# Mutational analysis of a nanobody designed against a four-helix bundle

The target was a four-helix bundle protein from Prevotella koreensis, possibly one domain of a larger protein. The binder was a 112-residue nanobody.

Target sequence: MDIFSYRNLRVYQGALLLVTSIYNVVKCFPIEERYALSDQLRRAIVSVPSNLAEGLSRYSRKEQLHFMELSYGSLMEVMCQIEISKSLGYINEELFYSIESDIIVIAKQLSGLRKSLQASLNKKE

Starting nanobody: EVQLVESGGGLVQAGGSLRLSCVASGIDISGRIMAWYRQPPGNERDWVATIKDKHTLYADSVKGRFTVSRDNAKNTLYLQMNSLEPEDTATYYCWDQRSEIWGQGTLVTVSS

The predicted pose of the binder on its target:
């Protein structure tokens, strides 16, 4: 339980389920994207919960904040690539807005966590 | 105007089973990330289970005993609780990620 405390965070749970959603989405992309957009999307979305898990296992507030920033950046990369996917006609408008809605909530949760860690850093370090 | 209403709580003996329901209104639960949480007496709210489509996540303390599911036609989220233990005594809450709305909760008491 305590070793993997990040499992209990809403942002981590949501990020894991978003990975599943993105993997299902890219299965429908044209084969020529396998090592291009599809590959980029899979790498970017996996980085979101990966950086969360790594950051939250660190002792230093500075290191925790660094990995939260990396996680947030990866989430923004996913959003950009989903916009590209819509523009190329690979996903329809309904699916796009569903993914966007999930990303927005996770981004807000990450922003709240980042603000909390920054406030703690200003007082302790 | 999103509302989540939990029901199905009650008093049950250890080893027993209960099924909780969470009826949603103002949203279509299909495709959403939704979860169950519980608040034991005098303690903070703890995560129990999360579901999106067919994918589920469970807290270690409930794995193998609890099952989260949904019925999209009834717009209802379920939590099947088996092999209940006194430590499962809590108020159980339904939660929708997108709206960030909580239900009012349903009390489960497990007697020894």
């Amino acid at each position: 339980m305590d070793i993997f405390s990040y499992r209990n965070l809403r942002v981590y749970q949501g990020a894991l389920l978003l990975v599943t959603s993105i993997y299902n989405v890219v299965k429908c992309f044209p084969i020529e994207e396998r090592y291009a957009l599809s590959d980029q999307l899979r790498r970017a979305i996996v980085s979101v919960p990966s950086n969360l898990a790594e950051g939250l296992s660190r002792y230093s507030r500075k290191e925790q904040l660094h990995f939260m920033e990396l996680s947030y950046g990866s989430l923004m990369e996913v959003m950009c690539q989903i916009e590209i996917s819509k523009s190329l006609g690979y996903i329809n408008e309904e699916l796009f807005y569903s993914i966007e809605s999930d990303i927005i909530v996770i981004a807000k949760q990450l922003s709240g966590l980042r603000k909390s860690l920054q406030a703690s850093l200003n007082k302790k370090e | 105007e999103v509302q989540l209403v939990e029901s199905g709580g009650g008093l049950v003996q250890a080893g027993g089973s209960l099924r909780l329901s969470c009826v949603a209104s103002g949203i279509d639960i299909s495709g959403r990330i939704m979860a169950w949480y519980r608040q034991p007496p005098g303690n903070e709210r703890d995560w129990v289970a999360t579901i999106k489509d067919k994918h589920t996540l469970y807290a270690d303390s409930v794995k193998g005993r609890f099952t989260v599911s949904r019925d999209n036609a009834k717009n209802t989220l379920y939590l099947q609780m088996n092999s209940l233990e006194p430590e499962d005594t809590a108020t159980y809450y339904c939660w929708d990620q997108r709206s960030e709305i909580w239900g009012q909760g349903t009390l489960v008491t497990v007697s020894s």

The site was a largely helical surface, where the starting nanobody contacted target residues from Arg7 to Thr20 and from Ser101 to Val105. Numbering runs sequentially along each chain rather than following an antibody scheme, and mutated residues always belong to the nanobody. All structures and binding effects came from computation, not experiment.

## 1. Arg98 to Tyr

Arg98, in CDR3, lay against target Ser101 and formed a salt bridge with target Asp102. Mutating it to Tyr was predicted to weaken binding. The variant had no reliable pose, possibly because a neutral ring cannot replace the charge pairing.

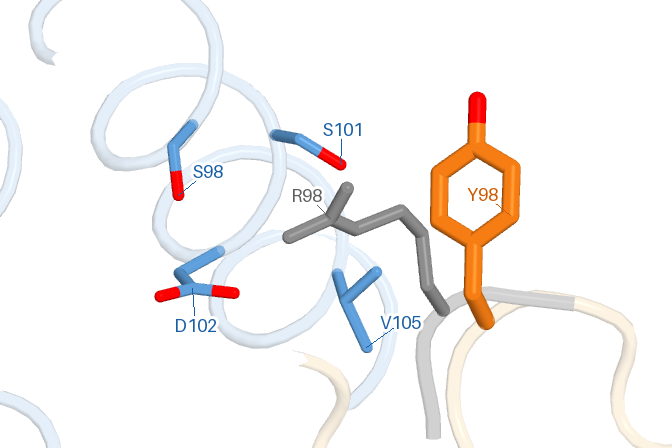
Arg98 to Tyr near target Ser101 and Asp102, with the old side chain gray, the new one orange and target residues blue. Dashes in these pictures mark polar contacts in a single prediction; the text counts only contacts that most of the models share.

## 2. Thr50 to Phe and Leu57 to Met

In CDR2, Thr50 touched target Leu17, while Leu57 covered target Gln13, Leu16 and Leu17. Predicted binding was greatly reduced, and the placement became uncertain. Phenylalanine may have crowded Leu17, although the two mutations were not separated.

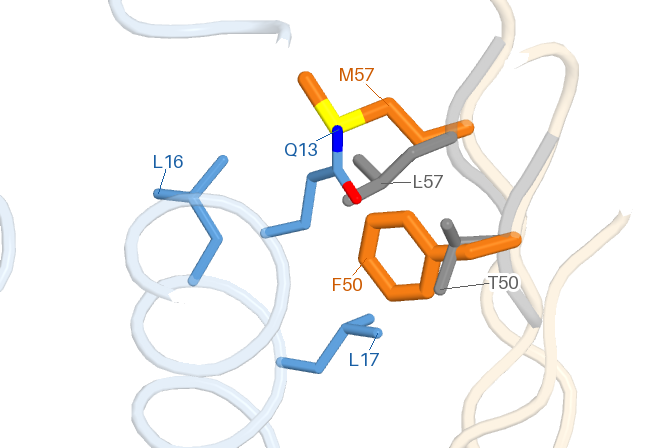
Thr50 to Phe and Leu57 to Met, overlaid on the earlier pose near target Gln13, Leu16 and Leu17.

## 3. Gly31 to Thr and Ile33 to Leu

In CDR1, Gly31 had no consistent target contact, and Ile33 rested on target Leu17. The pair was computed to be strongly unfavorable, with no dependable pose. Either lost glycine flexibility or altered side-chain branching could have been responsible.

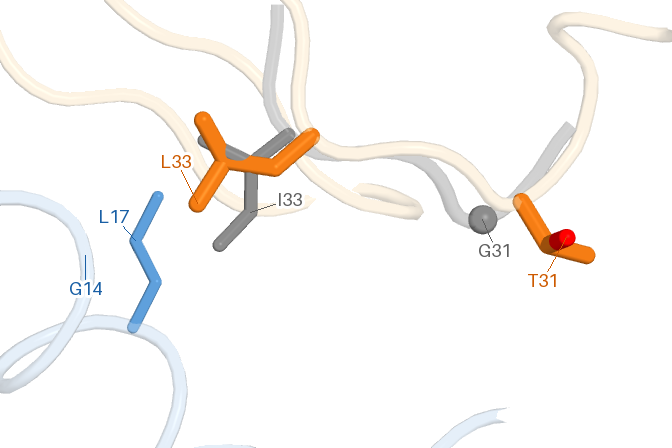
Gly31 to Thr and Ile33 to Leu, with target Gly14 and Leu17.

## 4. Trp95 to Lys and Gln97 to Ile

Trp95 and Gln97, both in CDR3, contacted target Arg10 and Val105, respectively. Replacing both was predicted to weaken binding sharply and left the complex poorly defined. Lysine would put a positive charge beside Arg10, while isoleucine would remove a hydrogen-bonding group.

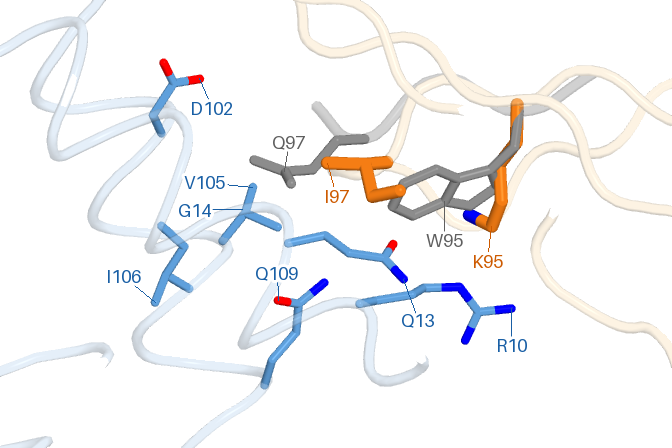
Trp95 to Lys and Gln97 to Ile, overlaid on the earlier pose near target Arg10, Val105 and Gln109.

## 5. Ile51 to Met and Lys52 to Asn

In CDR2, Ile51 made no lasting target contact, whereas Lys52 lay on target Leu17 and paired with target Asp102. Predicted binding improved greatly, and this variant became the best design so far.

Asn52 still touched Leu17 and now hydrogen-bonded to its backbone and to target Thr20. Met51 only grazed Leu17, while nanobody Thr50 gained packing and a hydrogen bond with target Gln13. A short amide fitted against the helix may have been worth more than a flexible salt bridge.

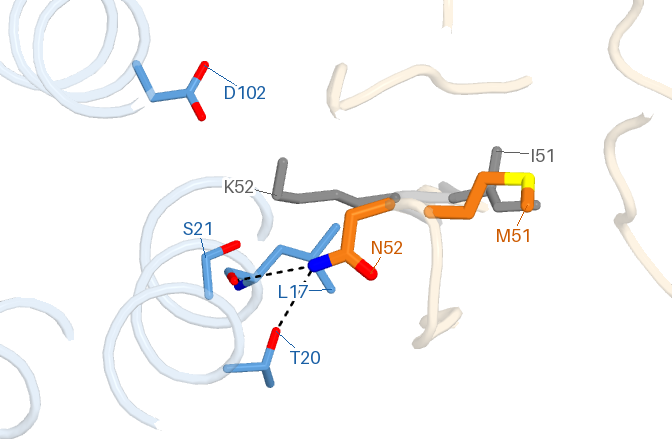
Ile51 to Met and Lys52 to Asn, with target Leu17, Thr20 and Asp102.

## 6. Ile33 to Leu and Leu57 to Asn

Ile33 and Leu57 both contacted target Leu17, and Leu57 also reached target Gln13 and Leu16. The combination was computed to be highly unfavorable, and no pose could be trusted. Reshaping one side chain and making the other short and polar probably left the target leucines poorly covered.

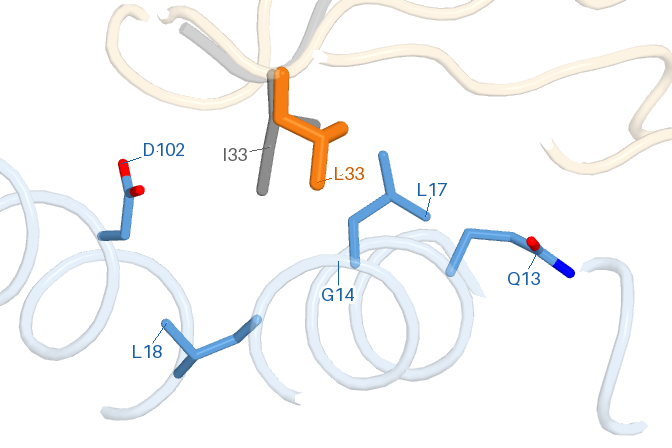
Ile33 to Leu, with target Gly14, Leu17 and Leu18.

## 7. Asn52 to Leu and Arg98 to Lys

Asn52 hydrogen-bonded to target Leu17 and Thr20, and Arg98 paired with target Asp102. Predicted binding fell steeply, without a settled pose. Leucine cannot make the amide's hydrogen bonds, and lysine offers fewer donors than arginine, so both mutations may have contributed.

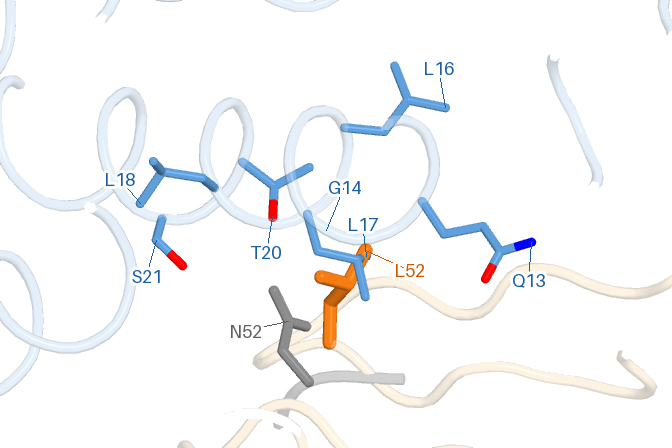
Asn52 to Leu, overlaid on the earlier pose near target Leu17, Thr20 and Ser21.

## 8. Leu57 to Arg

Leu57 sat against target Gln13, Leu16 and Leu17. Arginine alone was predicted to weaken binding considerably.

Arg57 retained both leucine contacts and hydrogen-bonded to Gln13. Nanobody Trp47 lost its own bond to Gln13, although its backbone and nanobody Tyr37 gained bonds to target Asn8. These exchanges did not clearly explain so large a loss.

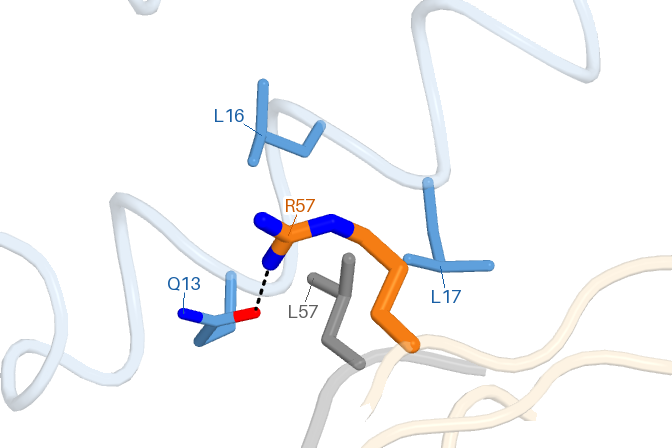
Leu57 to Arg, with target Gln13, Leu16 and Leu17.

## 9. Leu57 to Pro and Arg98 to Asn

Leu57 covered the patch around target Leu17, and Arg98 supplied the salt bridge to target Asp102. Predicted binding was much reduced, and the nanobody could not be placed reliably. Two separate anchors had probably been disturbed at once.

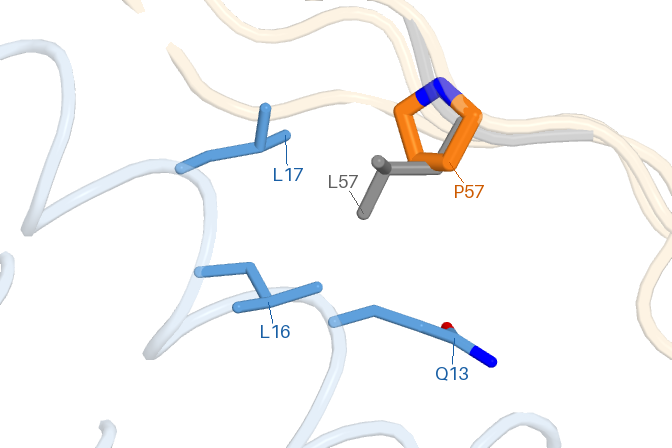
Leu57 to Pro, overlaid on the earlier pose near target Gln13, Leu16 and Leu17.

## 10. Thr50 to Val and Asn52 to Lys

Both original residues touched target Leu17, with Thr50 hydrogen-bonding to target Gln13 and Asn52 to target Leu17 and Thr20. The mutations were computed to be very unfavorable and yielded no credible pose. Valine keeps threonine's shape but lacks its hydroxyl, and lysine may be too long to reproduce the amide's bonds.

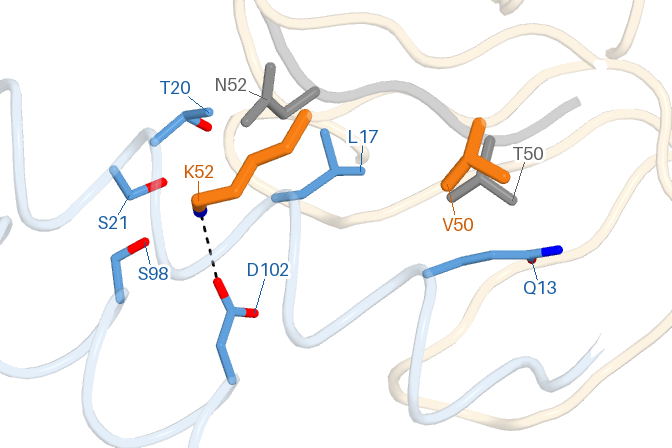
Thr50 to Val and Asn52 to Lys, with target Gln13, Leu17, Thr20 and Asp102.

## 11. Leu57 to Pro

This variant changed only Leu57, which contacted target Gln13, Leu16 and Leu17. Proline was predicted to weaken binding severely, again with an uncertain pose. It was therefore sufficient for a large loss, probably through its short reach or its constraint on the backbone.

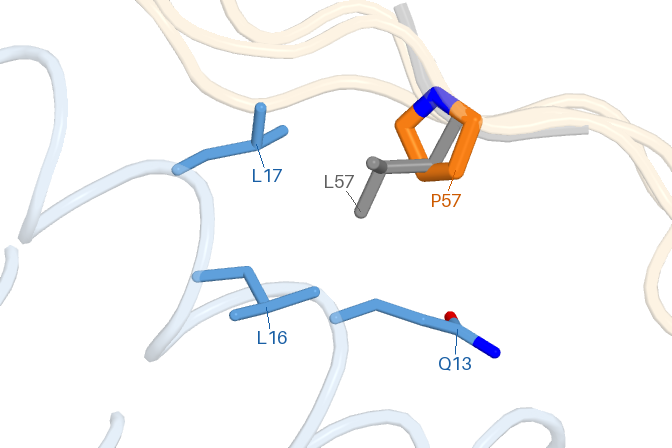
Leu57 to Pro alone, overlaid on the earlier pose near target Gln13, Leu16 and Leu17.

## 12. Lys54 to Leu

Lys54, in CDR2, only brushed target Asn24. Leucine was predicted to strengthen binding and was carried forward with Met51 and Asn52.

Leu54 packed against target Thr20 and Asn24. Nanobody Asn52 added a hydrogen bond to target Ser21 and nanobody His55 reached target Leu17, although Thr50 lost its packing on target Gln13. A compact nonpolar side chain apparently seated this loop more closely on the helix.

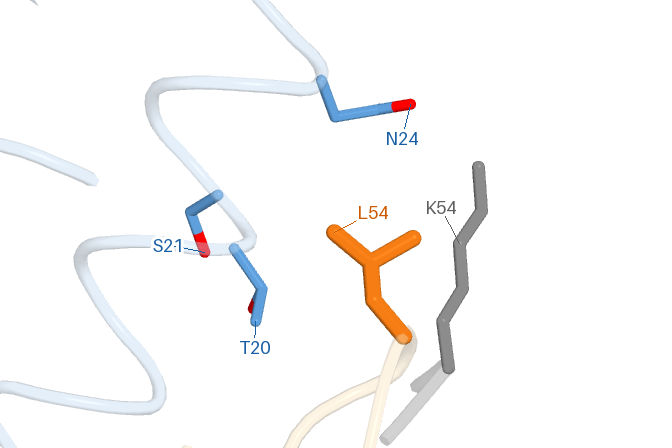
Lys54 to Leu, with target Thr20, Ser21 and Asn24.

## 13. Leu57 to Arg and Trp95 to Phe

Leu57 contacted target Gln13, Leu16 and Leu17, and Trp95 lay against target Arg10. Together the mutations were computed to be favorable, and both entered the best design so far.

Arg57 kept the leucine contacts and hydrogen-bonded to Gln13, despite approaching the like charge of target Arg7. Phe95 remained on Arg10. Nanobody Tyr37 traded its hydrogen bond to Arg10 for packing and, like the backbone of nanobody Arg45, bonded to target Asn8. Thr50 lost its bond to Gln13, and His55 left Leu17.

Because Arg57 alone had been unfavorable in variant 8, its effect probably depended on Phe95, Leu54 or both. The smaller ring may have let the framework settle closer.

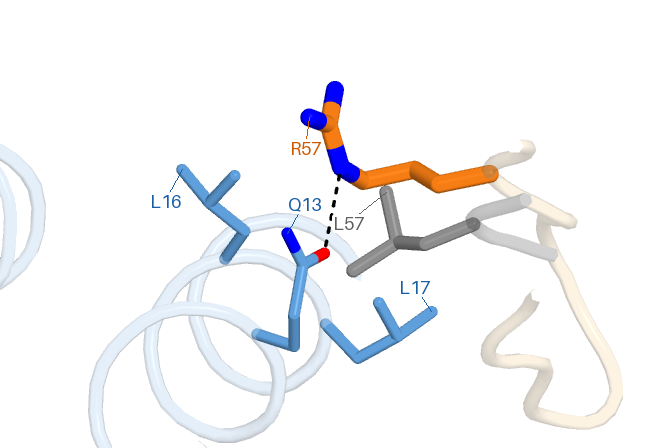
Leu57 to Arg, with target Gln13, Leu16 and Leu17.

## 14. Asn52 to Lys

Asn52 now hydrogen-bonded to the target's Leu17 backbone, Thr20 and Ser21. Restoring lysine greatly reduced predicted binding.

Lys52 touched Leu17 and regained the salt bridge to target Asp102, but all three hydrogen bonds disappeared, as did several framework contacts with target Asn8. Since Met51 remained, this result pointed to Asn52 as the likely source of the gain in variant 5.

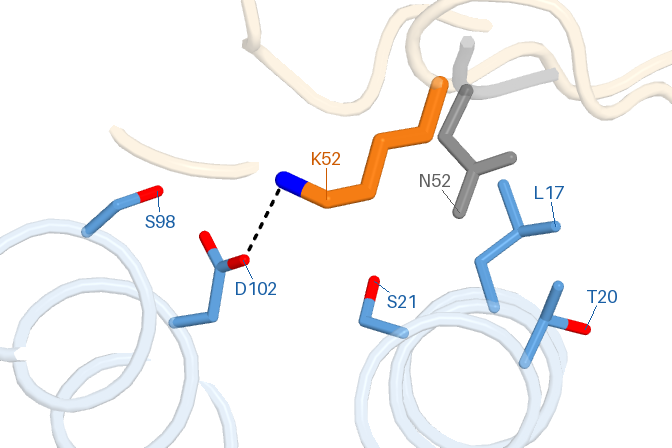
Asn52 to Lys, with target Leu17, Thr20, Ser21 and Asp102.

## 15. Arg98 to Lys

Arg98 hydrogen-bonded to target Ser98, rested on target Ser101 and paired with target Asp102. Lysine was computed to be strongly unfavorable.

Lys98 lost all three interactions and merely grazed target Val105, and contacts made by nanobody Arg45, Leu54 and Glu100 also lapsed. Positive charge alone seemed insufficient without arginine's broad, multi-donor guanidinium group.

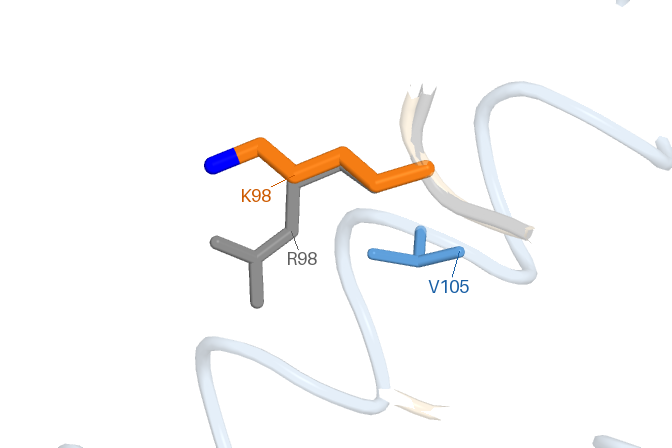
Arg98 to Lys near target Val105, with the old binder overlaid on the new pose.

## 16. Leu54 to Trp and Phe95 to Trp

Leu54 packed against target Thr20 and Asn24, and Phe95 against target Arg10. The two tryptophans were predicted to weaken binding substantially.

Trp54 shifted from Thr20 to target Ser21 while keeping Asn24, and Trp95 stayed on Arg10. Nanobody Gln97 and Glu100 lost their hydrogen bonds to target Gln109, and Glu100 lost its salt bridge to Arg10. Added bulk at either position may have displaced CDR3.

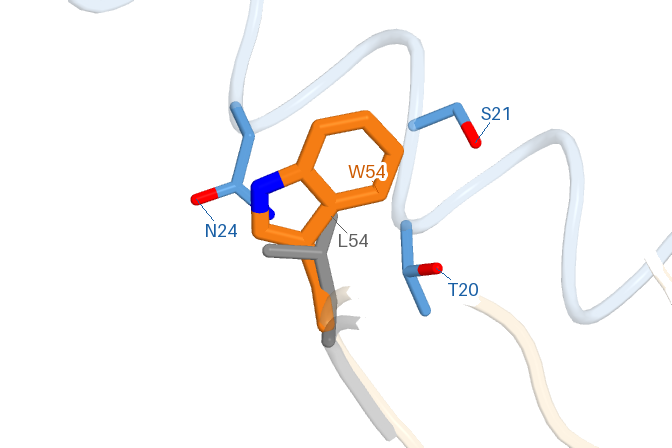
Leu54 to Trp, with target Thr20, Ser21 and Asn24.

## 17. Asn52 to Thr and Arg57 to Lys

Asn52 bonded to target Leu17, Thr20 and Ser21, while Arg57 engaged target Gln13, Leu16 and Leu17. Predicted binding was reduced.

The nanobody adopted a different pose, with Thr52 hydrogen-bonded to target Asp102 and Lys57 against target Tyr97. The shorter side chains apparently did not sustain the earlier arrangement.

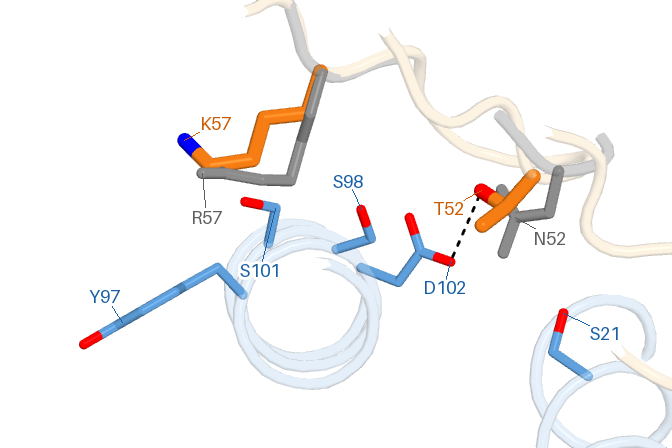
Asn52 to Thr and Arg57 to Lys near target Tyr97 and Asp102, with the old binder overlaid on the new pose.

## 18. Asn52 to Lys and Arg57 to Leu

This variant reverted Asn52, with its three hydrogen bonds to the target, and Arg57, which bonded to target Gln13. The result was computed to be markedly unfavorable.

Lys52 again paired with target Asp102, and Leu57 covered Gln13, Leu16 and Leu17. Nanobody Tyr37 and Thr50 recovered their earlier hydrogen bonds, but Tyr37 and Arg45 lost theirs to target Asn8. Lys52 alone could account for the decline, leaving the effect of Leu57 unresolved.

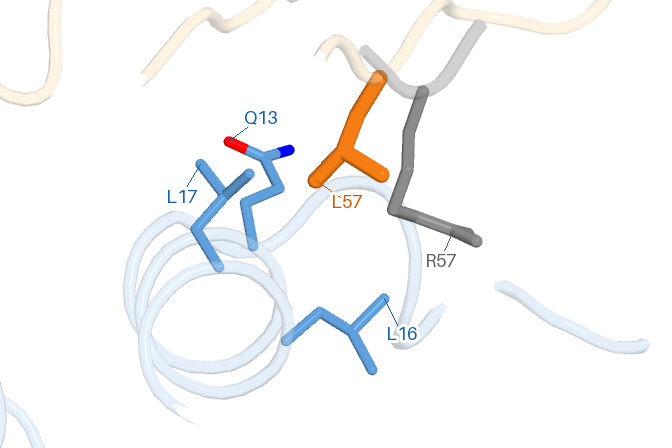
Arg57 to Leu, with target Gln13, Leu16 and Leu17.

## 19. Arg57 to Lys and Glu100 to Asp

Arg57 engaged target Gln13, Leu16 and Leu17, while Glu100, in CDR3, contacted target Arg10, Val105 and Gln109. Predicted binding dropped sharply.

Lys57 touched only Leu17. Asp100 kept the Arg10 salt bridge and Gln109 hydrogen bond but lost Val105. Nanobody Gln97 gained contact with target Gly14, whereas several framework contacts with target Asn8 vanished. Both charges were preserved, suggesting that side-chain reach and shape mattered.

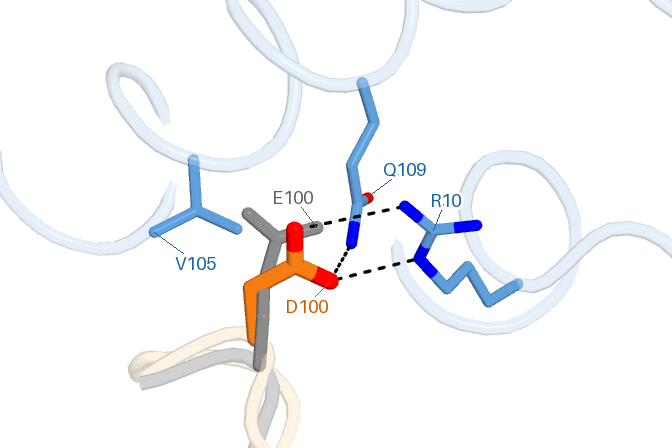
Glu100 to Asp, with target Arg10, Val105 and Gln109.

## Best design and preferences of the target

Variant 13 was the best overall, with a confidently modelled interface and far better predicted binding than the start. It carried Ile51 to Met, Lys52 to Asn, Lys54 to Leu, Leu57 to Arg and Trp95 to Phe.

Final nanobody: EVQLVESGGGLVQAGGSLRLSCVASGIDISGRIMAWYRQPPGNERDWVATMNDLHTRYADSVKGRFTVSRDNAKNTLYLQMNSLEPEDTATYYCFDQRSEIWGQGTLVTVSS

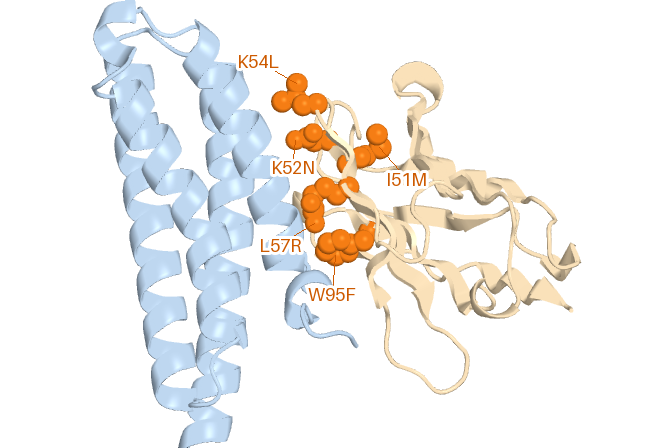
The final complex, with the target pale blue, the nanobody pale orange and the mutated side chains as orange spheres.

The predictions favored covering target Leu17 and its neighbors with nanobody Ile33, Thr50 and the long side chain at position 57, combined with short-range hydrogen bonds to the helix. The clearest preferences were Asn52 beside target Leu17, Thr20 and Ser21, nonpolar Leu54 against target Thr20 and Asn24, and Arg98 facing target Asp102. Arg57 was favored only in a design that also held Leu54 and Phe95.

In the best model, target Arg10 was met by aromatic Tyr37, Phe95 and Trp102 and by acidic Glu100. The nanobody framework also hydrogen-bonded to target Asn8 and paired its Asp60 with target Arg7.

The predictions argued against Pro57, Lys52, and Tyr or Lys at position 98. More tentatively, since these were tested only in pairs, they discouraged bulky rings at positions 50 and 54, Leu33, Lys95, and shortening Arg57 or Glu100.